The starting design is a 64-residue minibinder of two helices, with no reliably predicted way of sitting on its target, a type I restriction modification DNA specificity domain-containing protein from Mycoplasmoidales.

Target sequence: MWILNDIYQKLFFYINGLNIKQIFKFIKTGNKNANAEKKNGNYIFWTCNKLPKKIDTYSFDGEALLVPGNGDLGNVNYFKGKFDAYQRTYVLMEPNENINIKFVYHLLKNSLKNYFSTNQKNSVISYIKLPILENFTIPIPHISIQNKIVEILDKLEAYTKDIGVGLPFEIKQRKKQYEYYRNKLLDFKKY

Starting design: LTPADRKFSRKLDAAAAELRSIMKELVAARASGENREEKLASVKRKFLALLLKVLFFIRDWLMS

Co-folded model of the target and the binder:
Amino acid sequence: MWILNDIYQKLFFYINGLNIKQIFKFIKTGNKNANAEKKNGNYIFWTCNKLPKKIDTYSFDGEALLVPGNGDLGNVNYFKGKFDAYQRTYVLMEPNENINIKFVYHLLKNSLKNYFSTNQKNSVISYIKLPILENFTIPIPHISIQNKIVEILDKLEAYTKDIGVGLPFEIKQRKKQYEYYRNKLLDFKKY
Amino acid sequence: LTPADRKFSRKLDAAAAELRSIMKELVAARASGENREEKLASVKRKFLALLLKVLFFIRDWLMS
Repeated sequence: MWILNDIYQKLFFYINGLNIKQIFKFIKTGNKNANAEKKNGNYIFWTCNKLPKKIDTYSFDGEALLVPGNGDLGNVNYFKGKFDAYQRTYVLMEPNENINIKFVYHLLKNSLKNYFSTNQKNSVISYIKLPILENFTIPIPHISIQNKIVEILDKLEAYTKDIGVGLPFEIKQRKKQYEYYRNKLLDFKKY
Repeated sequence: LTPADRKFSRKLDAAAAELRSIMKELVAARASGENREEKLASVKRKFLALLLKVLFFIRDWLMS
């Protein structure tokens, strides 16, 4: 998926959009320490690890994006339901009207890691402060376009997992074609 | 919606239709007993080609 992530990052650079603070009405961290984990709990516990854990309580209920503030930086998870979160995990909920949260999920998933890397240069502590996250900017088209993009990308994400595993050689061949078009996108001076 | 937005929306509609067609081919290829590997390889090439096309549609729209 690095091809998709790289293309989204370059497209992002060329446009003005809304930042995360403007997109979400609710931006907070979780309120649980790591020791709150209950392996047999009924609810998902979103931490800063690659994989979520379990817990026996919940503090949030709804559609959310989960963004680690340390640990697995640049990871983004989408979840709908009852959950809890670690005190260093950002919880993004309640997008403003005419914003599809899954559209935001796809753009963040494909671009946020590189954004954090450029904004945490030379840091000994791998910790993302809230203003750095809030200032990340994404394009927000009309809601009907957002929904169409989400339909396509949701399906492509689901099936690229099935496809990518089986084609190391063919991916290598297509990498040359991708690099050609990526270079055209990077050299694109149109506004 | 602007004229550029409507043109982009029509390209997305066409891409969604092409995606549905490729997904039907994937289901058929997985169920196939003969030439399964070749059919899966063809489907994988079509998914990658469509992904690149959609990314160019998004780029063109953002630059318009």

All structures and effects described here are a model's predictions, unverified by measurement. Each mutant is built on the incumbent, the best binder so far, and mutated residues are always the binder's.

Asp13Gln/Arg45Tyr removes a charge from each helix; neither old residue has assignable contacts. Introduced into the starting design, the pair produces a predicted loss in binding. The mutant's placement is also uncertain, so contacts offer no explanation.

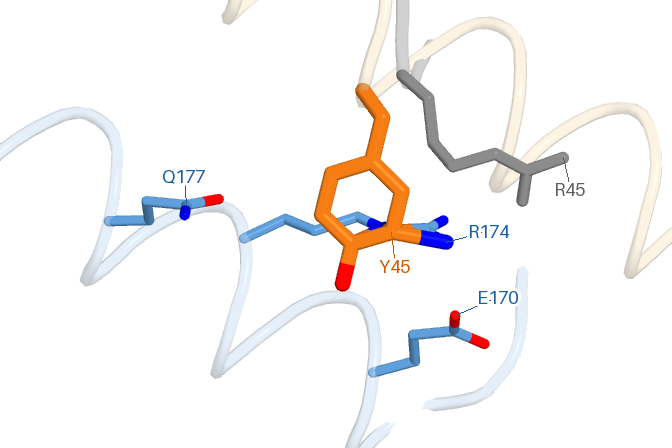
Arg45Tyr with target Glu170, Arg174 and Gln177; old side chains are gray, new ones orange and target residues blue. Dashes in these pictures mark polar contacts in a single prediction; some don't hold up in repeat predictions, and the text doesn't count them.

Ser9Trp/Leu55Ile enlarges a serine and reshapes a leucine, both without known partners. This variant is predicted to be a weaker binder than the incumbent. No dependable pose emerges to show why.

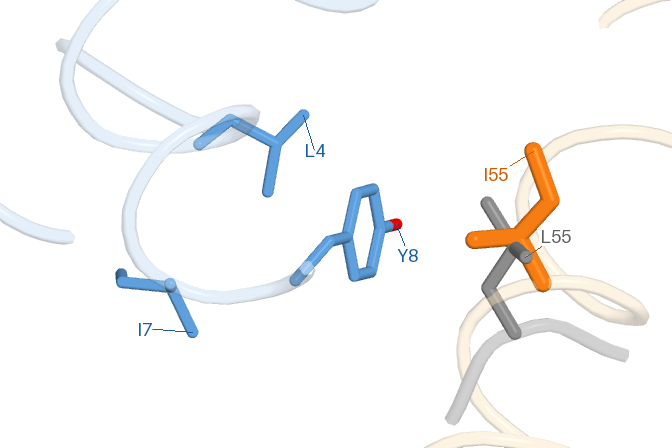
Leu55Ile with target Leu4, Ile7 and Tyr8.

Leu1Val/Leu52Glu shortens the first residue and adds a charge to helix 2; neither leucine has defined contacts. Bearing these substitutions, the binder is expected to bind less strongly. Its position remains unresolved, as does the cause.

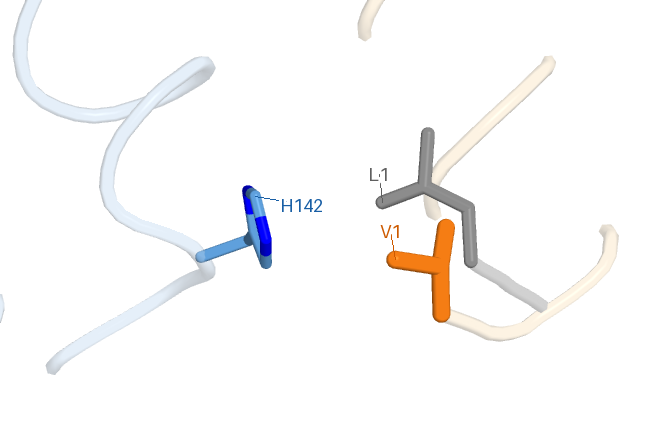
Leu1Val with target His142.

Met23Glu/Leu26Asn/Phe56Gly replaces three hydrophobic residues whose partners are unknown. With the incumbent as the baseline, it greatly raises predicted affinity, and all three mutations carry forward. The binder now has a defined pose. Glu23 in helix 1 forms a salt bridge with target Lys155 and both hydrogen-bonds to and rests against target Tyr159. Asn26 grazes that tyrosine, and Gly56 has no lasting contact. The glutamate plausibly fixes the helix in place, though losing the bulky Phe56 may also matter.

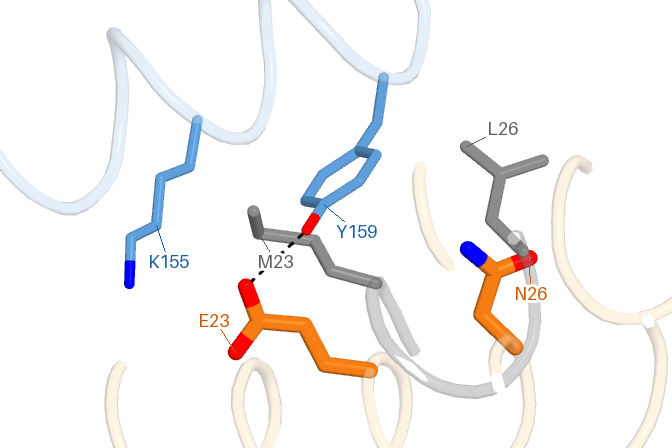
Met23Glu/Leu26Asn with target Lys155 and Tyr159.

Asp13Arg/Leu50Ile alters an aspartate paired with target Lys148 and a leucine lying against target Leu156. The mutant should bind far less avidly than the incumbent. The defined pose disappears, probably because arginine turns a salt bridge into repulsion, although the isoleucine may contribute.

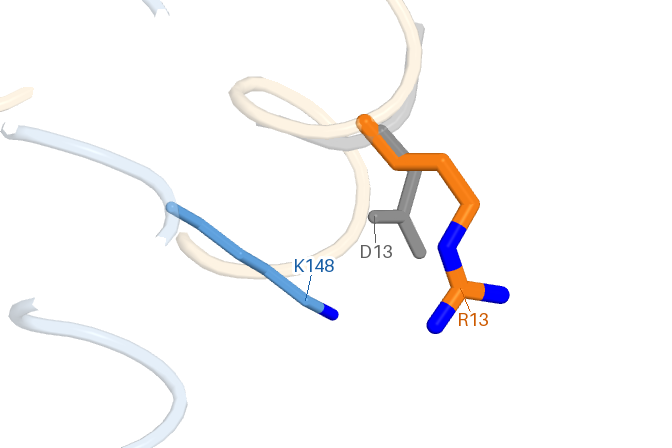
Asp13Arg with target Lys148.

Arg45Ile/Phe47Gln changes helix 2, where Arg45 brushes target Ile171 and Phe47 covers target Leu156 and Tyr159. Introduced into the incumbent, it produces a large predicted loss in binding. Ile45 meets target Glu170 and Arg174, while Gln47 keeps only the tyrosine. A polar amide is likely a poor substitute for a ring on this hydrophobic surface.

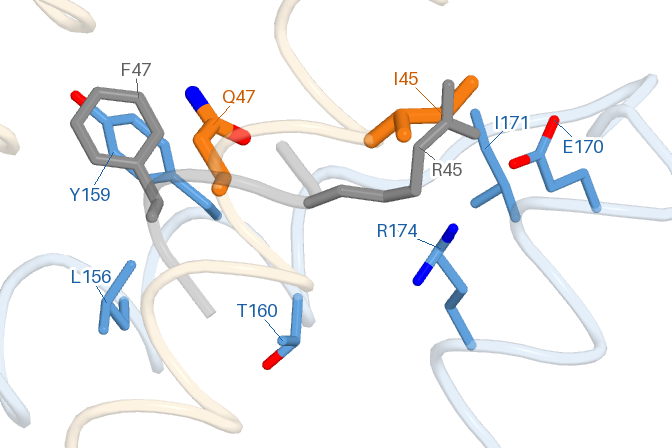
Arg45Ile/Phe47Gln with target Leu156, Tyr159, Glu170 and Arg174.

Phe8Leu/Glu23Leu replaces a ring against target Ile145 and Ile149, and the glutamate linked to target Lys155 and Tyr159. This variant is modelled as a much weaker binder. Leu8 loses target Ile149, Leu23 retains packing but neither polar bond, and binder Leu50 and Val54 lose contacts. Both shorter reach and lost charge pairing could be responsible.

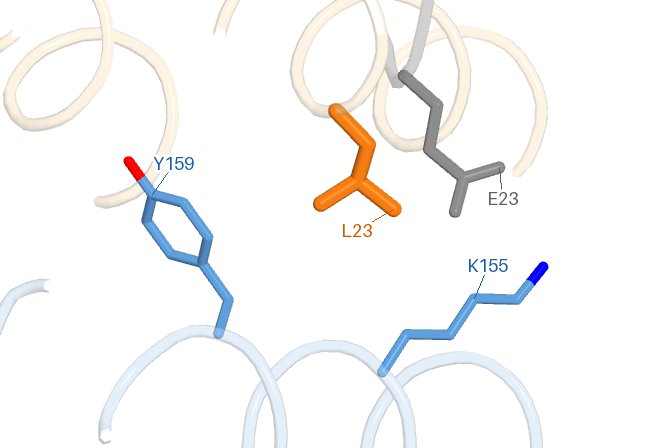
Glu23Leu with target Lys155 and Tyr159.

Lys44Leu/Leu55Phe alters helix 2 residues that rest on target Ile163 and skim target Leu153, respectively. Bearing both, the binder is predicted to bind more strongly and becomes the incumbent. Leu44 contacts target Thr160, Ile163 and Ile171, and Phe55 reaches target Asn110, Leu153, Arg182 and Leu186. The pose shifts, and binder Arg30 pairs with target Asp162. Fuller hydrophobic packing at either site may explain the gain.

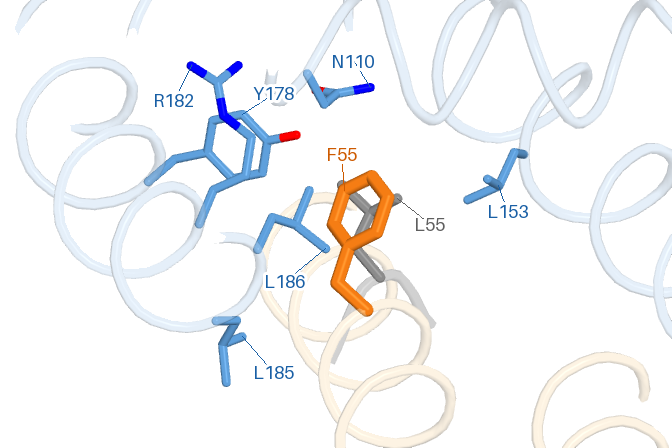
Leu55Phe with target Asn110, Leu153, Arg182 and Leu186.

Glu37Met/Leu50Glu/Arg59Ile changes residues touching target Leu167, Leu156 and Leu185, respectively. Against the incumbent, it sharply lowers predicted affinity. No reliable pose survives. Placing a carboxylate against target Leu156 is a likely cost, inseparable here from the other mutations.

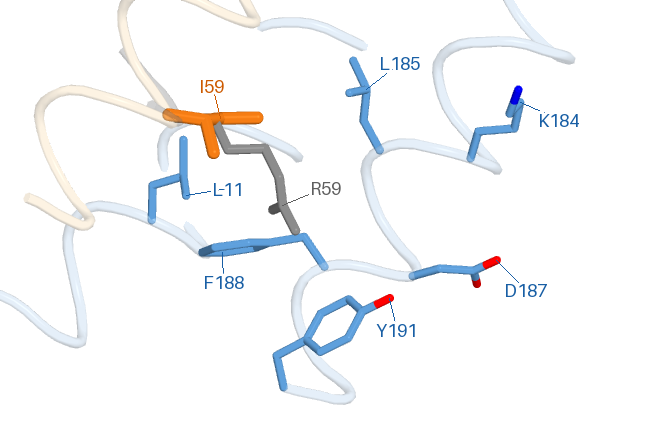
Arg59Ile with target Lys184, Leu185 and Phe188.

Val54Phe/Arg59Tyr puts rings where the old residues touch target Leu153 and Leu185. The mutant should bind much less avidly. Phe54 adds target Ile152 and Tyr59 only grazes target Leu11, while the binder moves and its Glu23 loses the hydrogen bond to target Tyr159. The extra bulk may push the helix out of position.

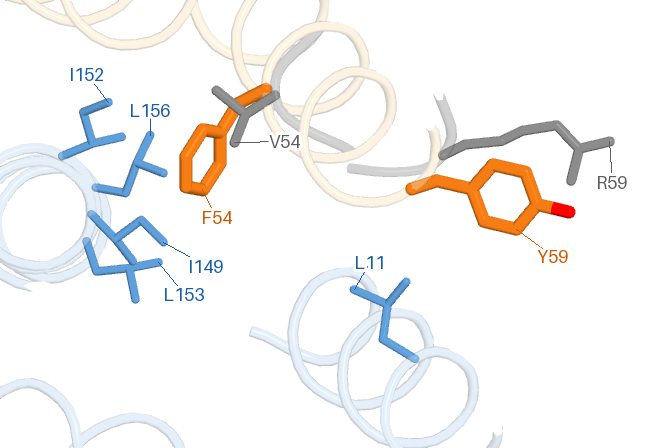
Val54Phe/Arg59Tyr with target Leu11, Ile152 and Leu153.

Leu1Met/Phe55Leu changes the terminal residue on target His142 and the ring among target Asn110, Leu153, Arg182 and Leu186. Introduced into the incumbent, it produces a computed loss in binding. Met1 adds target Ile145, but Leu55 keeps only the arginine, suggesting that leucine underfills this site.

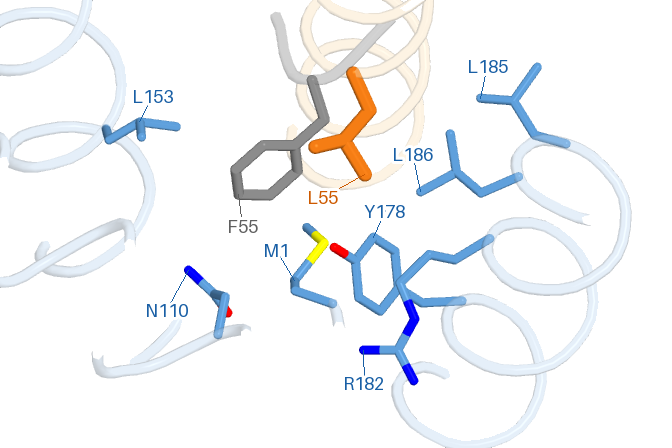
Phe55Leu with target Asn110, Leu153, Arg182 and Leu186.

Ala41Arg/Val54Met lengthens side chains that sit against target Glu170 and Leu153. This variant is predicted to be a far weaker binder. Arg41 gains a salt bridge to that glutamate, but Met54 merely brushes target Ile152, the pose shifts, and binder Phe8 and Leu19 lose packing. The new charge pair apparently cannot offset the disturbed fit.

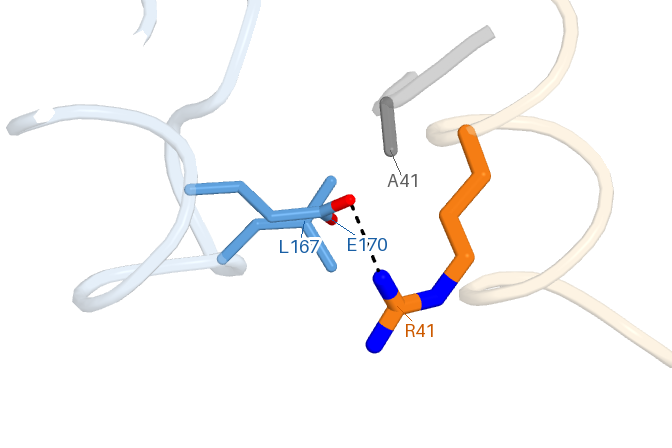
Ala41Arg with target Leu167 and Glu170.

Ser9Ala/Met63Ser replaces a serine hydrogen-bonded to target Lys148 and a methionine touching target Gln9. Bearing these substitutions, the binder is expected to bind with about unchanged strength, and the incumbent stays. Ala9 rests against the lysine, and Ser63 has no steady partner. Neither original contact appears essential.

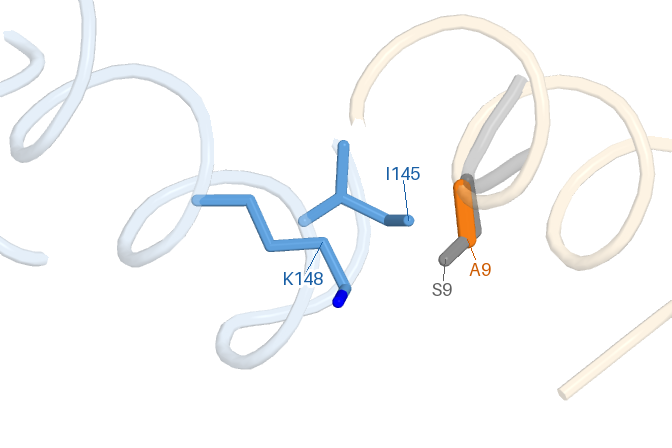
Ser9Ala with target Ile145 and Lys148.

Leu44Val/Phe55Trp shrinks the residue on target Thr160, Ile163 and Ile171 and enlarges the ring beside target Leu153 and Leu186. With the incumbent as the baseline, it lowers modelled affinity. Trp55 reaches more widely and hydrogen-bonds to target Tyr178, but Val44 keeps only target Ile163, and binder Phe8, Leu12 and Leu19 lose contacts. Valine may be too short, or tryptophan may gain its contacts at the expense of helix 1.

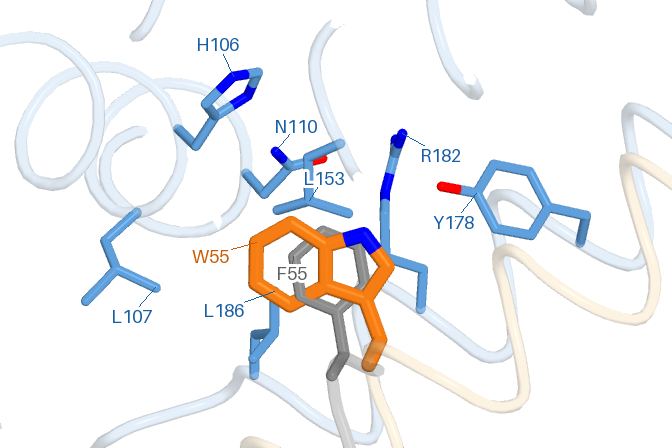
Phe55Trp with target His106, Leu107, Leu153 and Tyr178.

Asn26Leu/Leu62Gly changes an asparagine skimming target Tyr159 and Ile163 and a leucine against target Phe13 and Phe188. The mutant should bind more avidly, and it becomes the incumbent. Leu26, the starting residue again, packs against both partners of the asparagine, while the backbones of binder Trp61, Gly62 and Ser64 hydrogen-bond to target Asn16. The gain could come from better hydrophobic cover, a more flexible tail, or both.

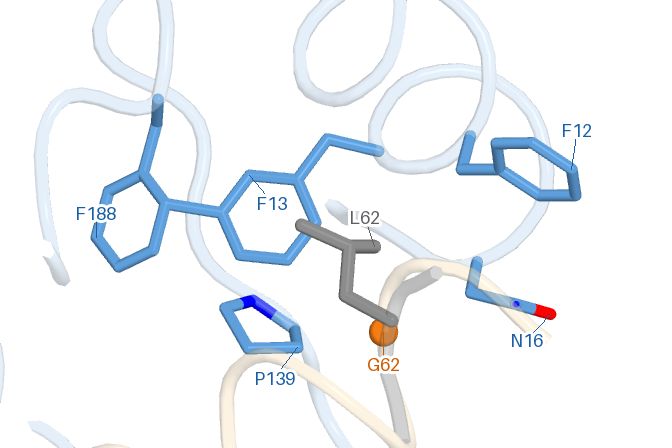
Leu62Gly with target Phe13, Asn16 and Phe188.

Leu1Met/Arg45Lys/Gly62Phe alters the leucine on target His142, an arginine now paired with target Glu170 beside target Arg174, and the glycine bonded to target Asn16. Introduced into the incumbent, it produces essentially no net change in predicted binding and is not kept. Met1 adds target Ile145, and Lys45 loses the salt bridge. Phe62 lies against target Phe13, Asn16, Pro139 and Phe188 as the tail's hydrogen bonds vanish. New packing seems to balance lost polar bonds.

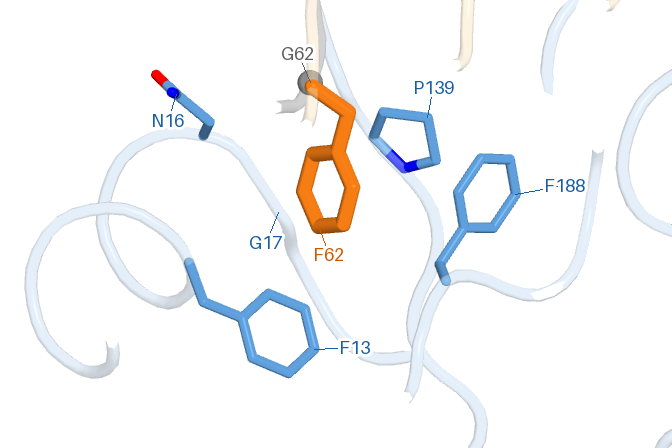
Gly62Phe with target Phe13, Asn16, Pro139 and Phe188.

Asp5Lys/Phe55Asn reverses a charge beside target Ile145 and replaces the ring now on target Leu107, Asn110 and Leu153. This variant is computed to be a much weaker binder. In a shifted pose, Lys5 grazes target Leu11 and Asn55 touches only target Leu186. A small polar residue probably cannot fill the ring's site, though the charge reversal may also hurt.

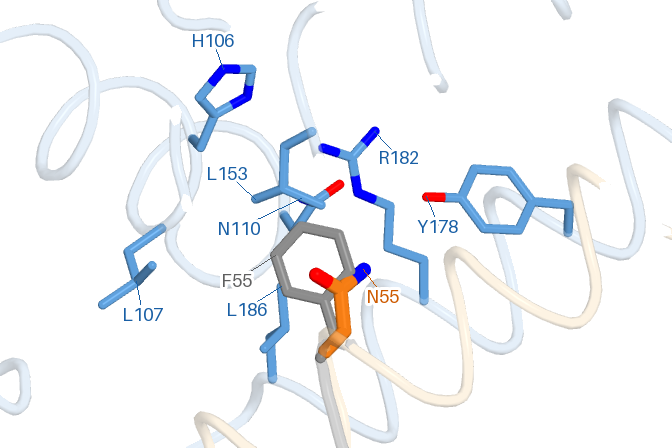
Phe55Asn with target Leu107, Asn110, Leu153 and Leu186.

The best design overall is Met23Glu/Lys44Leu/Leu55Phe/Phe56Gly/Leu62Gly, predicted to bind far better than the start, with a confidently modelled interface.

Final sequence: LTPADRKFSRKLDAAAAELRSIEKELVAARASGENREEKLASVLRKFLALLLKVFGFIRDWGMS

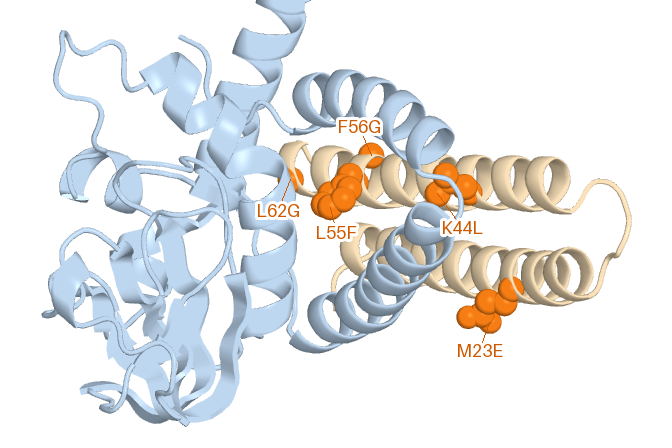
The final complex, with the target pale blue, the binder pale orange and side chains that differ from the start as orange spheres.

The predictions favor a continuous hydrophobic face along the target's helical surface from Ile145 to Leu186. Binder Phe8, Leu12, Leu19 and Leu26 supply it from helix 1, and Leu44, Phe47, Leu48, Leu50, Leu51, Leu52, Val54 and Phe55 from helix 2. Designs with phenylalanine at 55 fare better than those with leucine, tryptophan or asparagine. Complementary charges line this face: binder Asp13 meets target Lys148, binder Arg30 meets target Asp162, and binder Glu23 hydrogen-bonds to target Tyr159. Binder positions 9, 62 and 63 appear more tolerant.

Because mutations always come in groups, each preference is an inference. On that footing, the predictions disfavor a positive charge at binder position 13, a nonpolar residue at 23, polar residues at 47, 50 or 55, and anything bulkier than valine at 54. They also disfavor local gains in contact that cost packing elsewhere along the helices.